# Minibinder variants against a Staphylococcus DUF1797 family protein

The target was a DUF1797 family protein from Staphylococcus.

Target sequence: MDQVKRIVEDVKVEKKRTDKIFQDVTFEVRAEQVIMFFNYNEIIDNVNGNQIYVKHNHDPEFIDIQELNVLKSELKELEIPYHERRDDFM

Starting binder sequence: SNMTLEDVYSALWNAAVYLMYYLYIGGDTEDGRRIIRKVLEKLEEIRREVKGIPMRNPDEVEDLVEEVIDYIKDGEIEDAMETIREAIGVLKQ

Structure prediction before any mutation:
């Protein structure tokens, strides 16, 4: 549970950021592990002076499948949207 | 091609995540090999398309992506991840 507790505290911090806008979480279920993506919108400038919005991922978390339901419950309590997929790539 | 700067940025970031996962699981599994194949496919797509995307340094991004592909093919996954980070930095200029 220390990992789950740390992840929940990290989510609370990320929710308060003002330099990146935390949007939601994606849980990608693989064979024995779950990849937890933290999804943001970030504004970047380019050479043409235009600002663009990119989806950006924070450092992911790799969790055991047994932890998934607990994390979902914590995210629901924090009112953070999440999505689940079983695909091997984006 | 309809690939955008946003698509490149997001794809490079996601590639780094999948490479990190590859290292986490110990690499040479069926899942790990599929991840590497998919990452390479996306990186090759970026390499082919990036010069057609409005950005400040498309040639440098192309060169870095080619370097990432080479590192992955040589099994140098940590070097590939560092080179991805460099490419992302160039995109933000």
């Amino acid at each position: 549970m220390d990992q789950v507790k740390r992840i929940v505290e990290d989510v609370k911090v990320e929710k308060k950021r003002t330099d990146k806008i935390f949007q939601d979480v994606t849980f990608e279920v693989r064979a024995e592990q779950v990849i937890m993506f933290f999804n943001y919108n970030e504004i970047i400038d380019n050479v043409n002076g235009n600002q663009i919005y990119v989806k950006h991922n924070h450092d992911p978390e790799f969790i055991d499948i047994q932890e998934l339901n607990v994390l979902k419950s914590e995210l629901k309590e924090l009112e953070i949207p999440y999505h689940e997929r079983r695909d091997d790539f984006m | 091609s309809n690939m955008t700067l946003e698509d490149v940025y997001s794809a490079l970031w996601n590639a780094a995540v999948y490479l990190m996962y590859y290292l986490y699981i110990g690499g040479d599994t069926e899942d790990g090999r599929r991840i590497i194949r998919k990452v390479l496919e996306k990186l090759e797509e970026i390499r082919r398309e990036v010069k057609g995307i409005p950005m400040r340094n498309p040639d440098e991004v192309e060169d870095l992506v080619e370097e990432v592909i080479d590192y992955i093919k040589d099994g140098e996954i940590e070097d590939a991840m560092e080179t991805i980070r460099e490419a992302i930095g160039v995109l933000k200029q």

Every structure and outcome here reflects how a computational model saw the interface, and none was measured in a laboratory.

1. E6W, in helix 1 of the binder, was predicted to bind far more weakly than the starting sequence, which remained the working design. Glu6 had rested against Tyr53 and Val54 on a target strand, but with tryptophan there the binder could not be placed reliably. The bulky indole may have been too large for that spot.

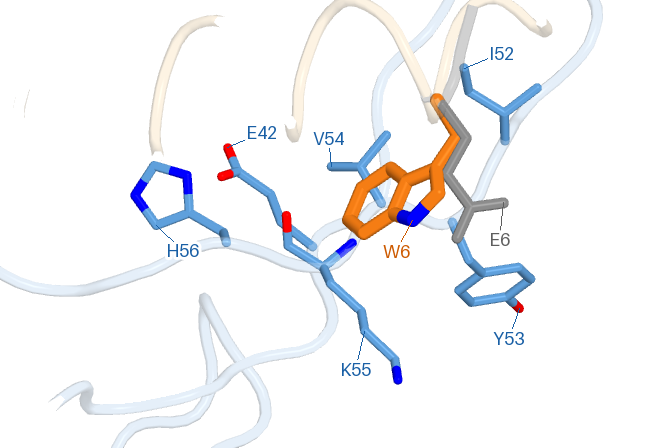
E6W laid onto the earlier design's pose near target Tyr53 and Val54, with the old side chain in gray, the new one in orange and target residues in blue. The close-ups each come from a single predicted structure, whose polar contacts are dashed; some don't hold up in repeat predictions, and the text doesn't count them.

2. Y18R, also in helix 1, was expected to reduce affinity sharply. Tyr18 had hydrogen-bonded to target Glu28 and nestled against Ile35, Phe37, Phe89 and Met90. Arginine touched Met90 and bonded to the Phe89 backbone, but the binder shifted, and its Tyr9, Trp13 and Tyr21 lost contact with target Ile44, Asn57 and Gln33, respectively. A flexible, charged chain apparently could not replace the phenol in this largely nonpolar pocket.

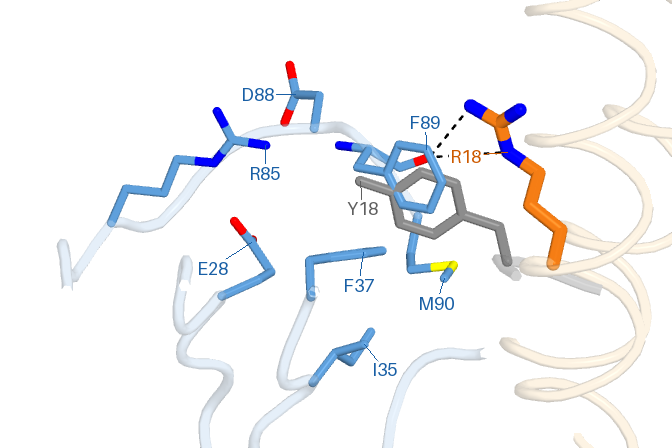
Y18R among target Glu28, Ile35, Phe37, Phe89 and Met90.

3. The helix 1 variant Y21K underperformed the working design in silico by a wide margin. Tyr21 had lain against target Arg30, Gln33, Ile35 and Phe62. Lysine still reached target Ile35 and formed a salt bridge with Asp87, but put its positive charge near Arg30, while binder Tyr18 lost some of its packing. The new salt bridge evidently did not offset the missing tyrosine and the likely repulsion.

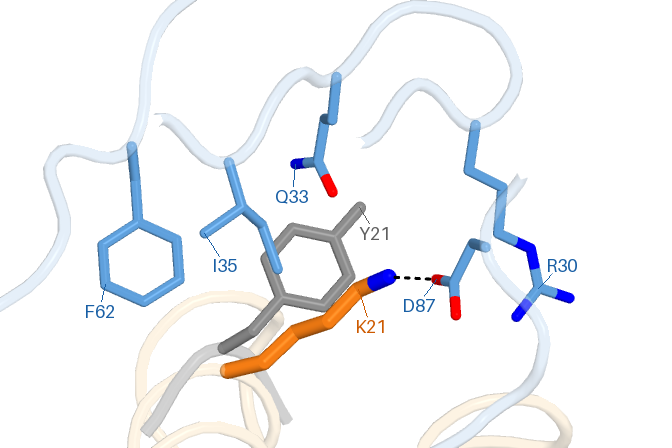
Y21K with target Arg30, Gln33, Ile35, Phe62 and Asp87.

4. Y18V was predicted to impair binding severely, and no dependable model of the complex emerged. Valine is hydrophobic, but it was probably too short to span the space between target Ile35, Phe37 and Phe89, and it has no hydroxyl to offer Glu28.

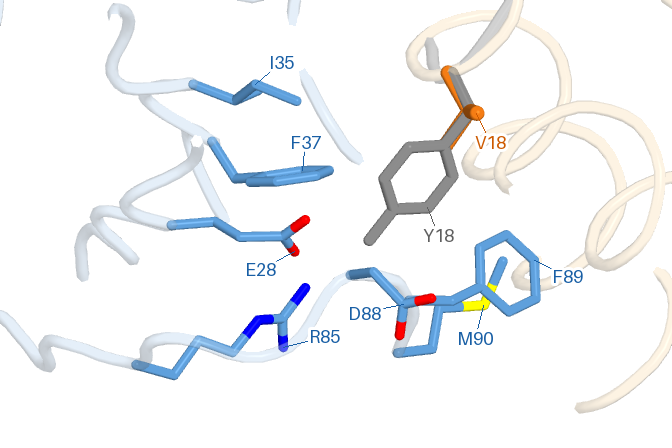
Y18V superimposed on the earlier design's pose, with target Glu28, Ile35, Phe37 and Phe89.

5. R56D, in a binder loop, was expected to reduce affinity greatly. Arg56 had leaned on target Val47, whereas the aspartate variant had no well-defined position on the target. The mutation both shortened the side chain and reversed its charge. Either could have mattered, though so modest a contact hardly explains the size of the effect.

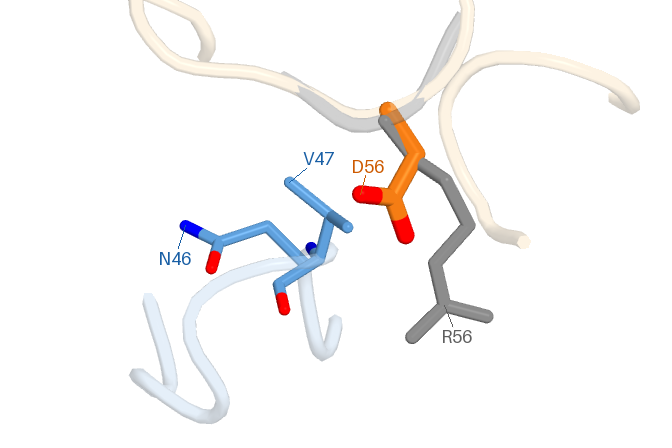
R56D laid onto the earlier design's pose beside target Asn46 and Val47.

6. With Y9E in helix 1, the binder was predicted to bind much more weakly. Tyr9 had covered target Ile44, Val54 and His56 and hydrogen-bonded to the histidine. With glutamate, the arrangement of the complex became uncertain. A likely reason is that a carboxylate is costly to bury against nonpolar strand residues and lacks the broad face of a ring.

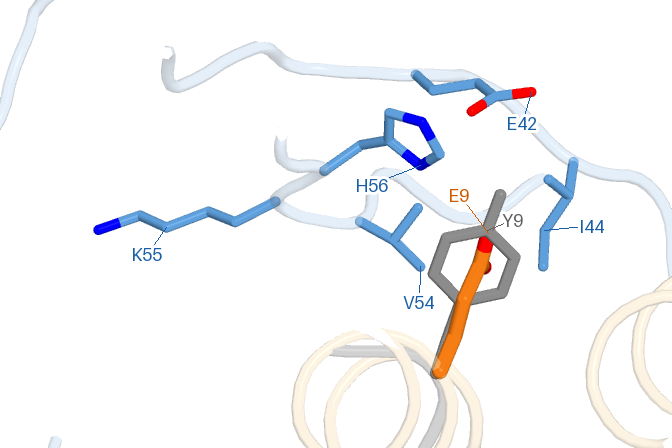
Y9E overlaid on the earlier design's pose, with target Glu42, Ile44, Val54 and His56.

7. D31N, in helix 2, underperformed in silico. Asp31 had formed a salt bridge with target Arg30, which asparagine only grazed. Binder Ile35 also lost contact with that arginine, although binder Tyr21 gained a hydrogen bond to target Gln33. Since aspartate and asparagine are nearly the same size, the negative charge was probably what mattered.

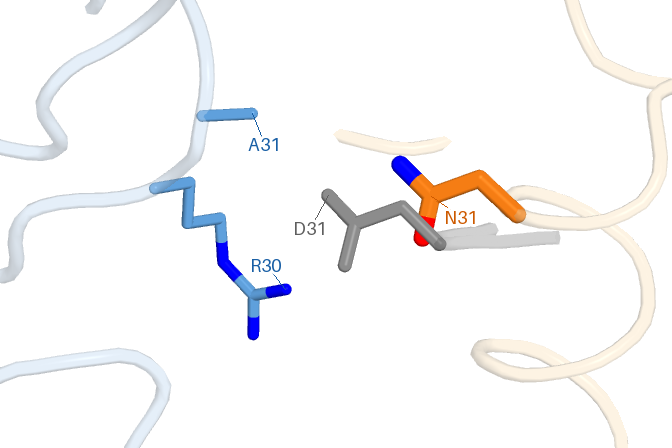
D31N next to target Arg30 and Ala31.

8. A11R, in helix 1, was predicted to improve binding and became part of the working design. Ala11 had scarcely reached target Met90, and arginine made no lasting contact with the target, so the contacts do not explain the gain. A longer-range attraction to the target's acidic residues is one untested possibility.

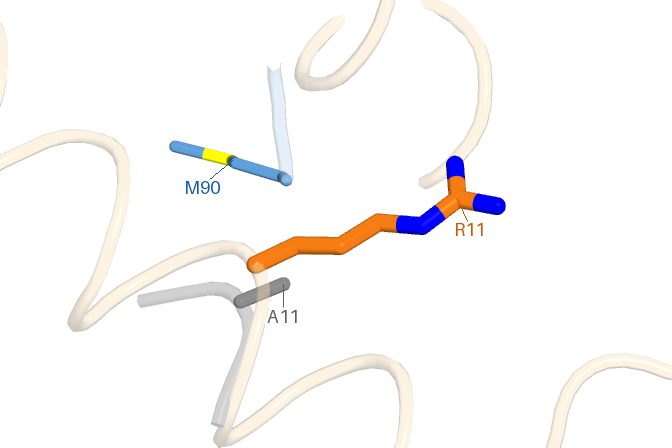
A11R shown with target Met90.

9. Y24E, in helix 1 of the new working design, was expected to reduce affinity steeply. Tyr24 had sat against target Gln33 and Phe62, and the glutamate variant yielded no trustworthy bound structure. As at binder position 9, trading a ring for a charge presumably left a hydrophobic target residue without a suitable partner.

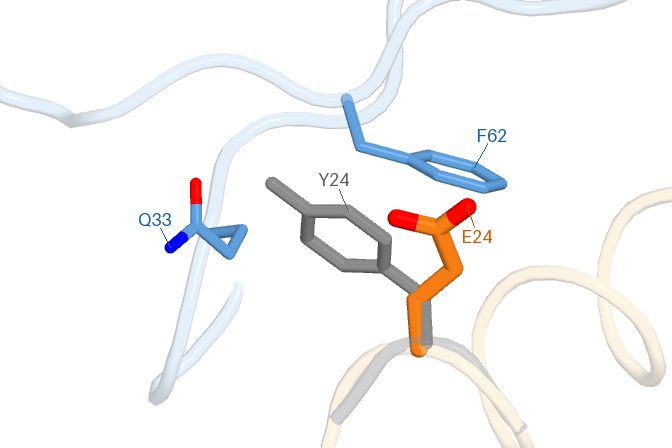
Y24E laid onto the earlier design's pose near target Gln33 and Phe62.

10. R56D, this time in the presence of Arg11, was predicted to bind more weakly than the working design. The binder loop gave up its contact with target Val47, and Asp56 instead touched and hydrogen-bonded to neighboring Asn48. The penalty was smaller than in variant 5, but both results suggest that arginine's reach or charge suited this loop better.

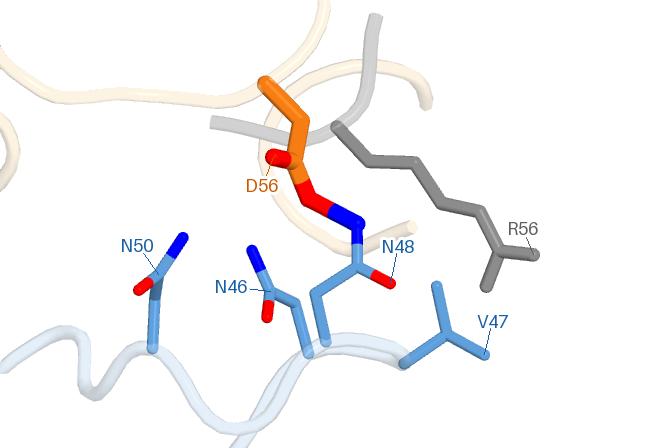
R56D with target Asn46, Val47, Asn48 and Asn50.

11. Y18F was predicted to impair binding heavily. Phenylalanine retains the ring that had fitted against target Ile35, Phe37 and Phe89, yet the binder's placement became unreliable. Only the hydroxyl was removed, which points to its hydrogen bond with target Glu28 as an important anchor. That reading also fits the arginine and valine variants, neither of which supplied a phenol.

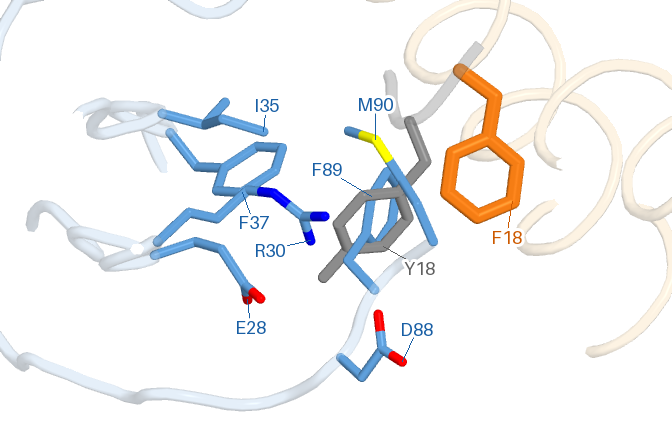
Y18F surrounded by target Glu28, Ile35, Phe37 and Phe89.

12. Y21M greatly underperformed the working design in silico, giving no convincing bound arrangement. In the working design, Tyr21 hydrogen-bonded to the backbone of target Gln33 as well as contacting Arg30, Ile35 and Phe62. Methionine is nonpolar and adaptable, but it probably could reproduce neither the flat ring nor its polar tip.

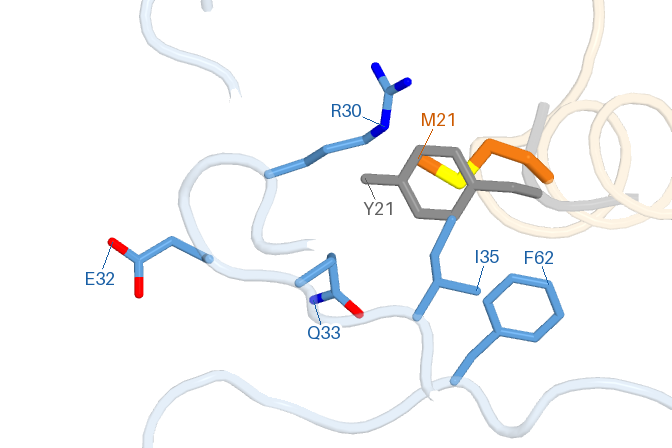
Y21M near target Arg30, Gln33, Ile35 and Phe62.

13. Y21F was expected to reduce affinity by a large amount. The ring still met target Arg30, Gln33, Ile35 and Phe62, but the hydrogen bond to the Gln33 backbone was gone. Target Arg30 also lost its salt bridge with binder Asp31 and its packing with binder Ile35. The hydroxyl may therefore have helped organize this whole corner of the interface.

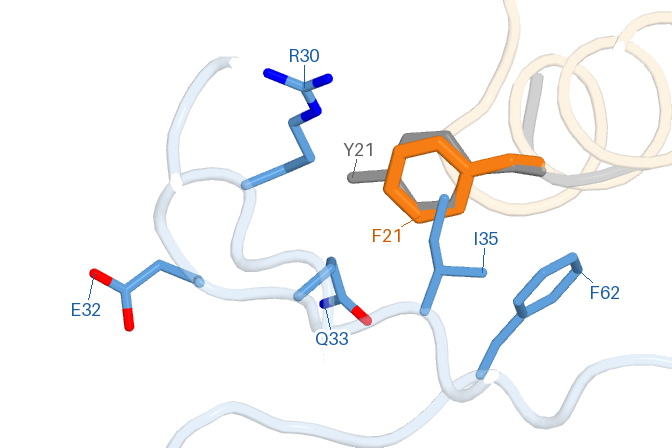
Y21F alongside target Arg30, Glu32, Gln33, Ile35 and Phe62.

14. The helix 1 variant M20Q was predicted to bind more tightly, and the mutation joined A11R in the working design. Glutamine lay against target Pro60 and Phe62 just as methionine had, so the contacts offer no clear reason. Its similar length may have preserved the fit while its amide was more comfortable in the surrounding water.

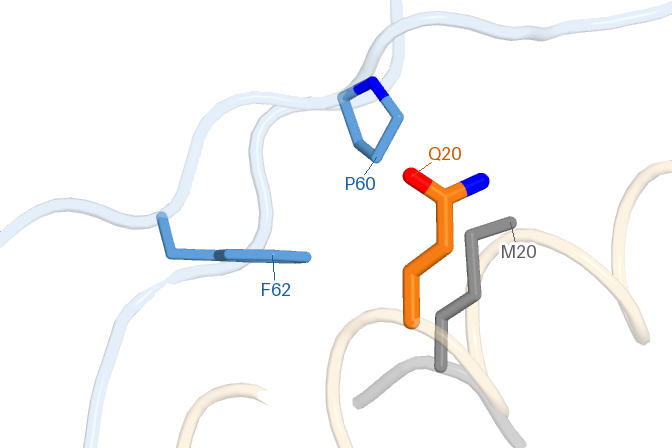
M20Q beside target Pro60 and Phe62.

15. V17S, in helix 1, was expected to enhance affinity and was carried forward. Serine kept valine's contacts with target Phe37 and Pro60 and added a hydrogen bond to Asn57. Elsewhere, binder Tyr9 reached target Glu42, binder Ser10 bonded to the backbone of target Lys55, and binder Arg85 formed a salt bridge with target Asp59. Binder Gln20 lost contact with Pro60, and binder Asp31 was no longer close to the like-charged target Asp87. The small hydroxyl side chain plausibly satisfied a polar partner while letting the helix settle more favorably.

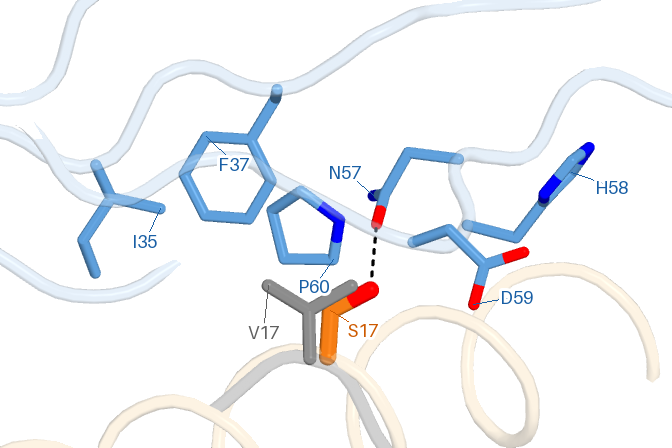
V17S with target Phe37, Asn57, Asp59 and Pro60.

16. S10W, in helix 1, was predicted to bind far more weakly and was not retained. Ser10 had hydrogen-bonded to the backbone of target Lys55, and with tryptophan the complex could not be modelled with any certainty. The helix probably ran too close to the target strand there to admit an indole.

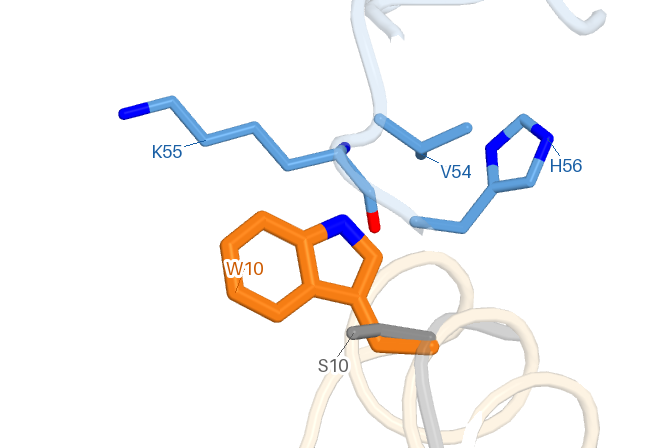
S10W superimposed on the earlier design's pose, with target Val54, Lys55 and His56.

The best design overall combined A11R, V17S and M20Q. It far outperformed the starting sequence in silico, and its interface was predicted with confidence.

Final binder sequence: SNMTLEDVYSRLWNAASYLQYYLYIGGDTEDGRRIIRKVLEKLEEIRREVKGIPMRNPDEVEDLVEEVIDYIKDGEIEDAMETIREAIGVLKQ

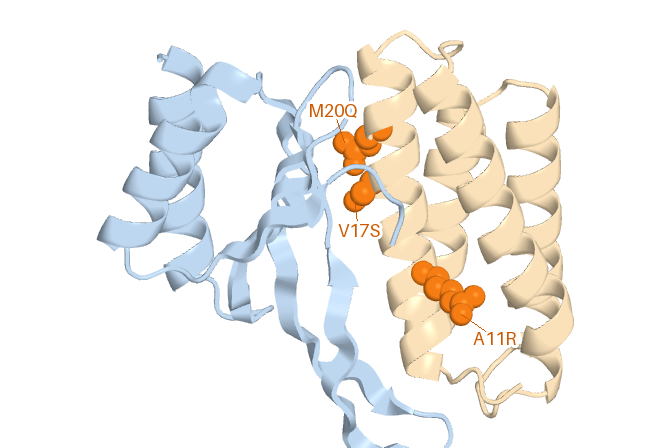
The whole final complex, with the target in pale blue, the binder in pale orange and the side chains that differ from the start as orange spheres.

Against this target, the predictions favored a binder whose first helix presents a series of tyrosines. Binder Tyr18 filled the pocket of target Ile35, Phe37 and Phe89 while bonding to Glu28, and binder Tyr21 lay among target Arg30, Gln33, Ile35 and Phe62. Even phenylalanine was a poor substitute at either position, although Tyr21's hydrogen bond did not appear in the final model. Binder Tyr9 covered target Ile44, Val54 and His56, and binder Tyr24 covered target Gln33 and Phe62. Both were strongly preferred to glutamate, the only alternative tried.

Around these rings, the predictions favored small polar side chains at binder positions 10 and 17, where serines bonded to the target's Lys55 backbone and Asn57. They also preferred glutamine to methionine at position 20, a negative charge at 31 opposite target Arg30, and arginine at 11 and 56, for reasons the contacts left unclear. The changes to avoid, by these predictions, were tryptophan at 6 or 10, acidic residues at 9, 24 or 56, neutralizing Asp31, and giving up the tyrosine at 18 or 21.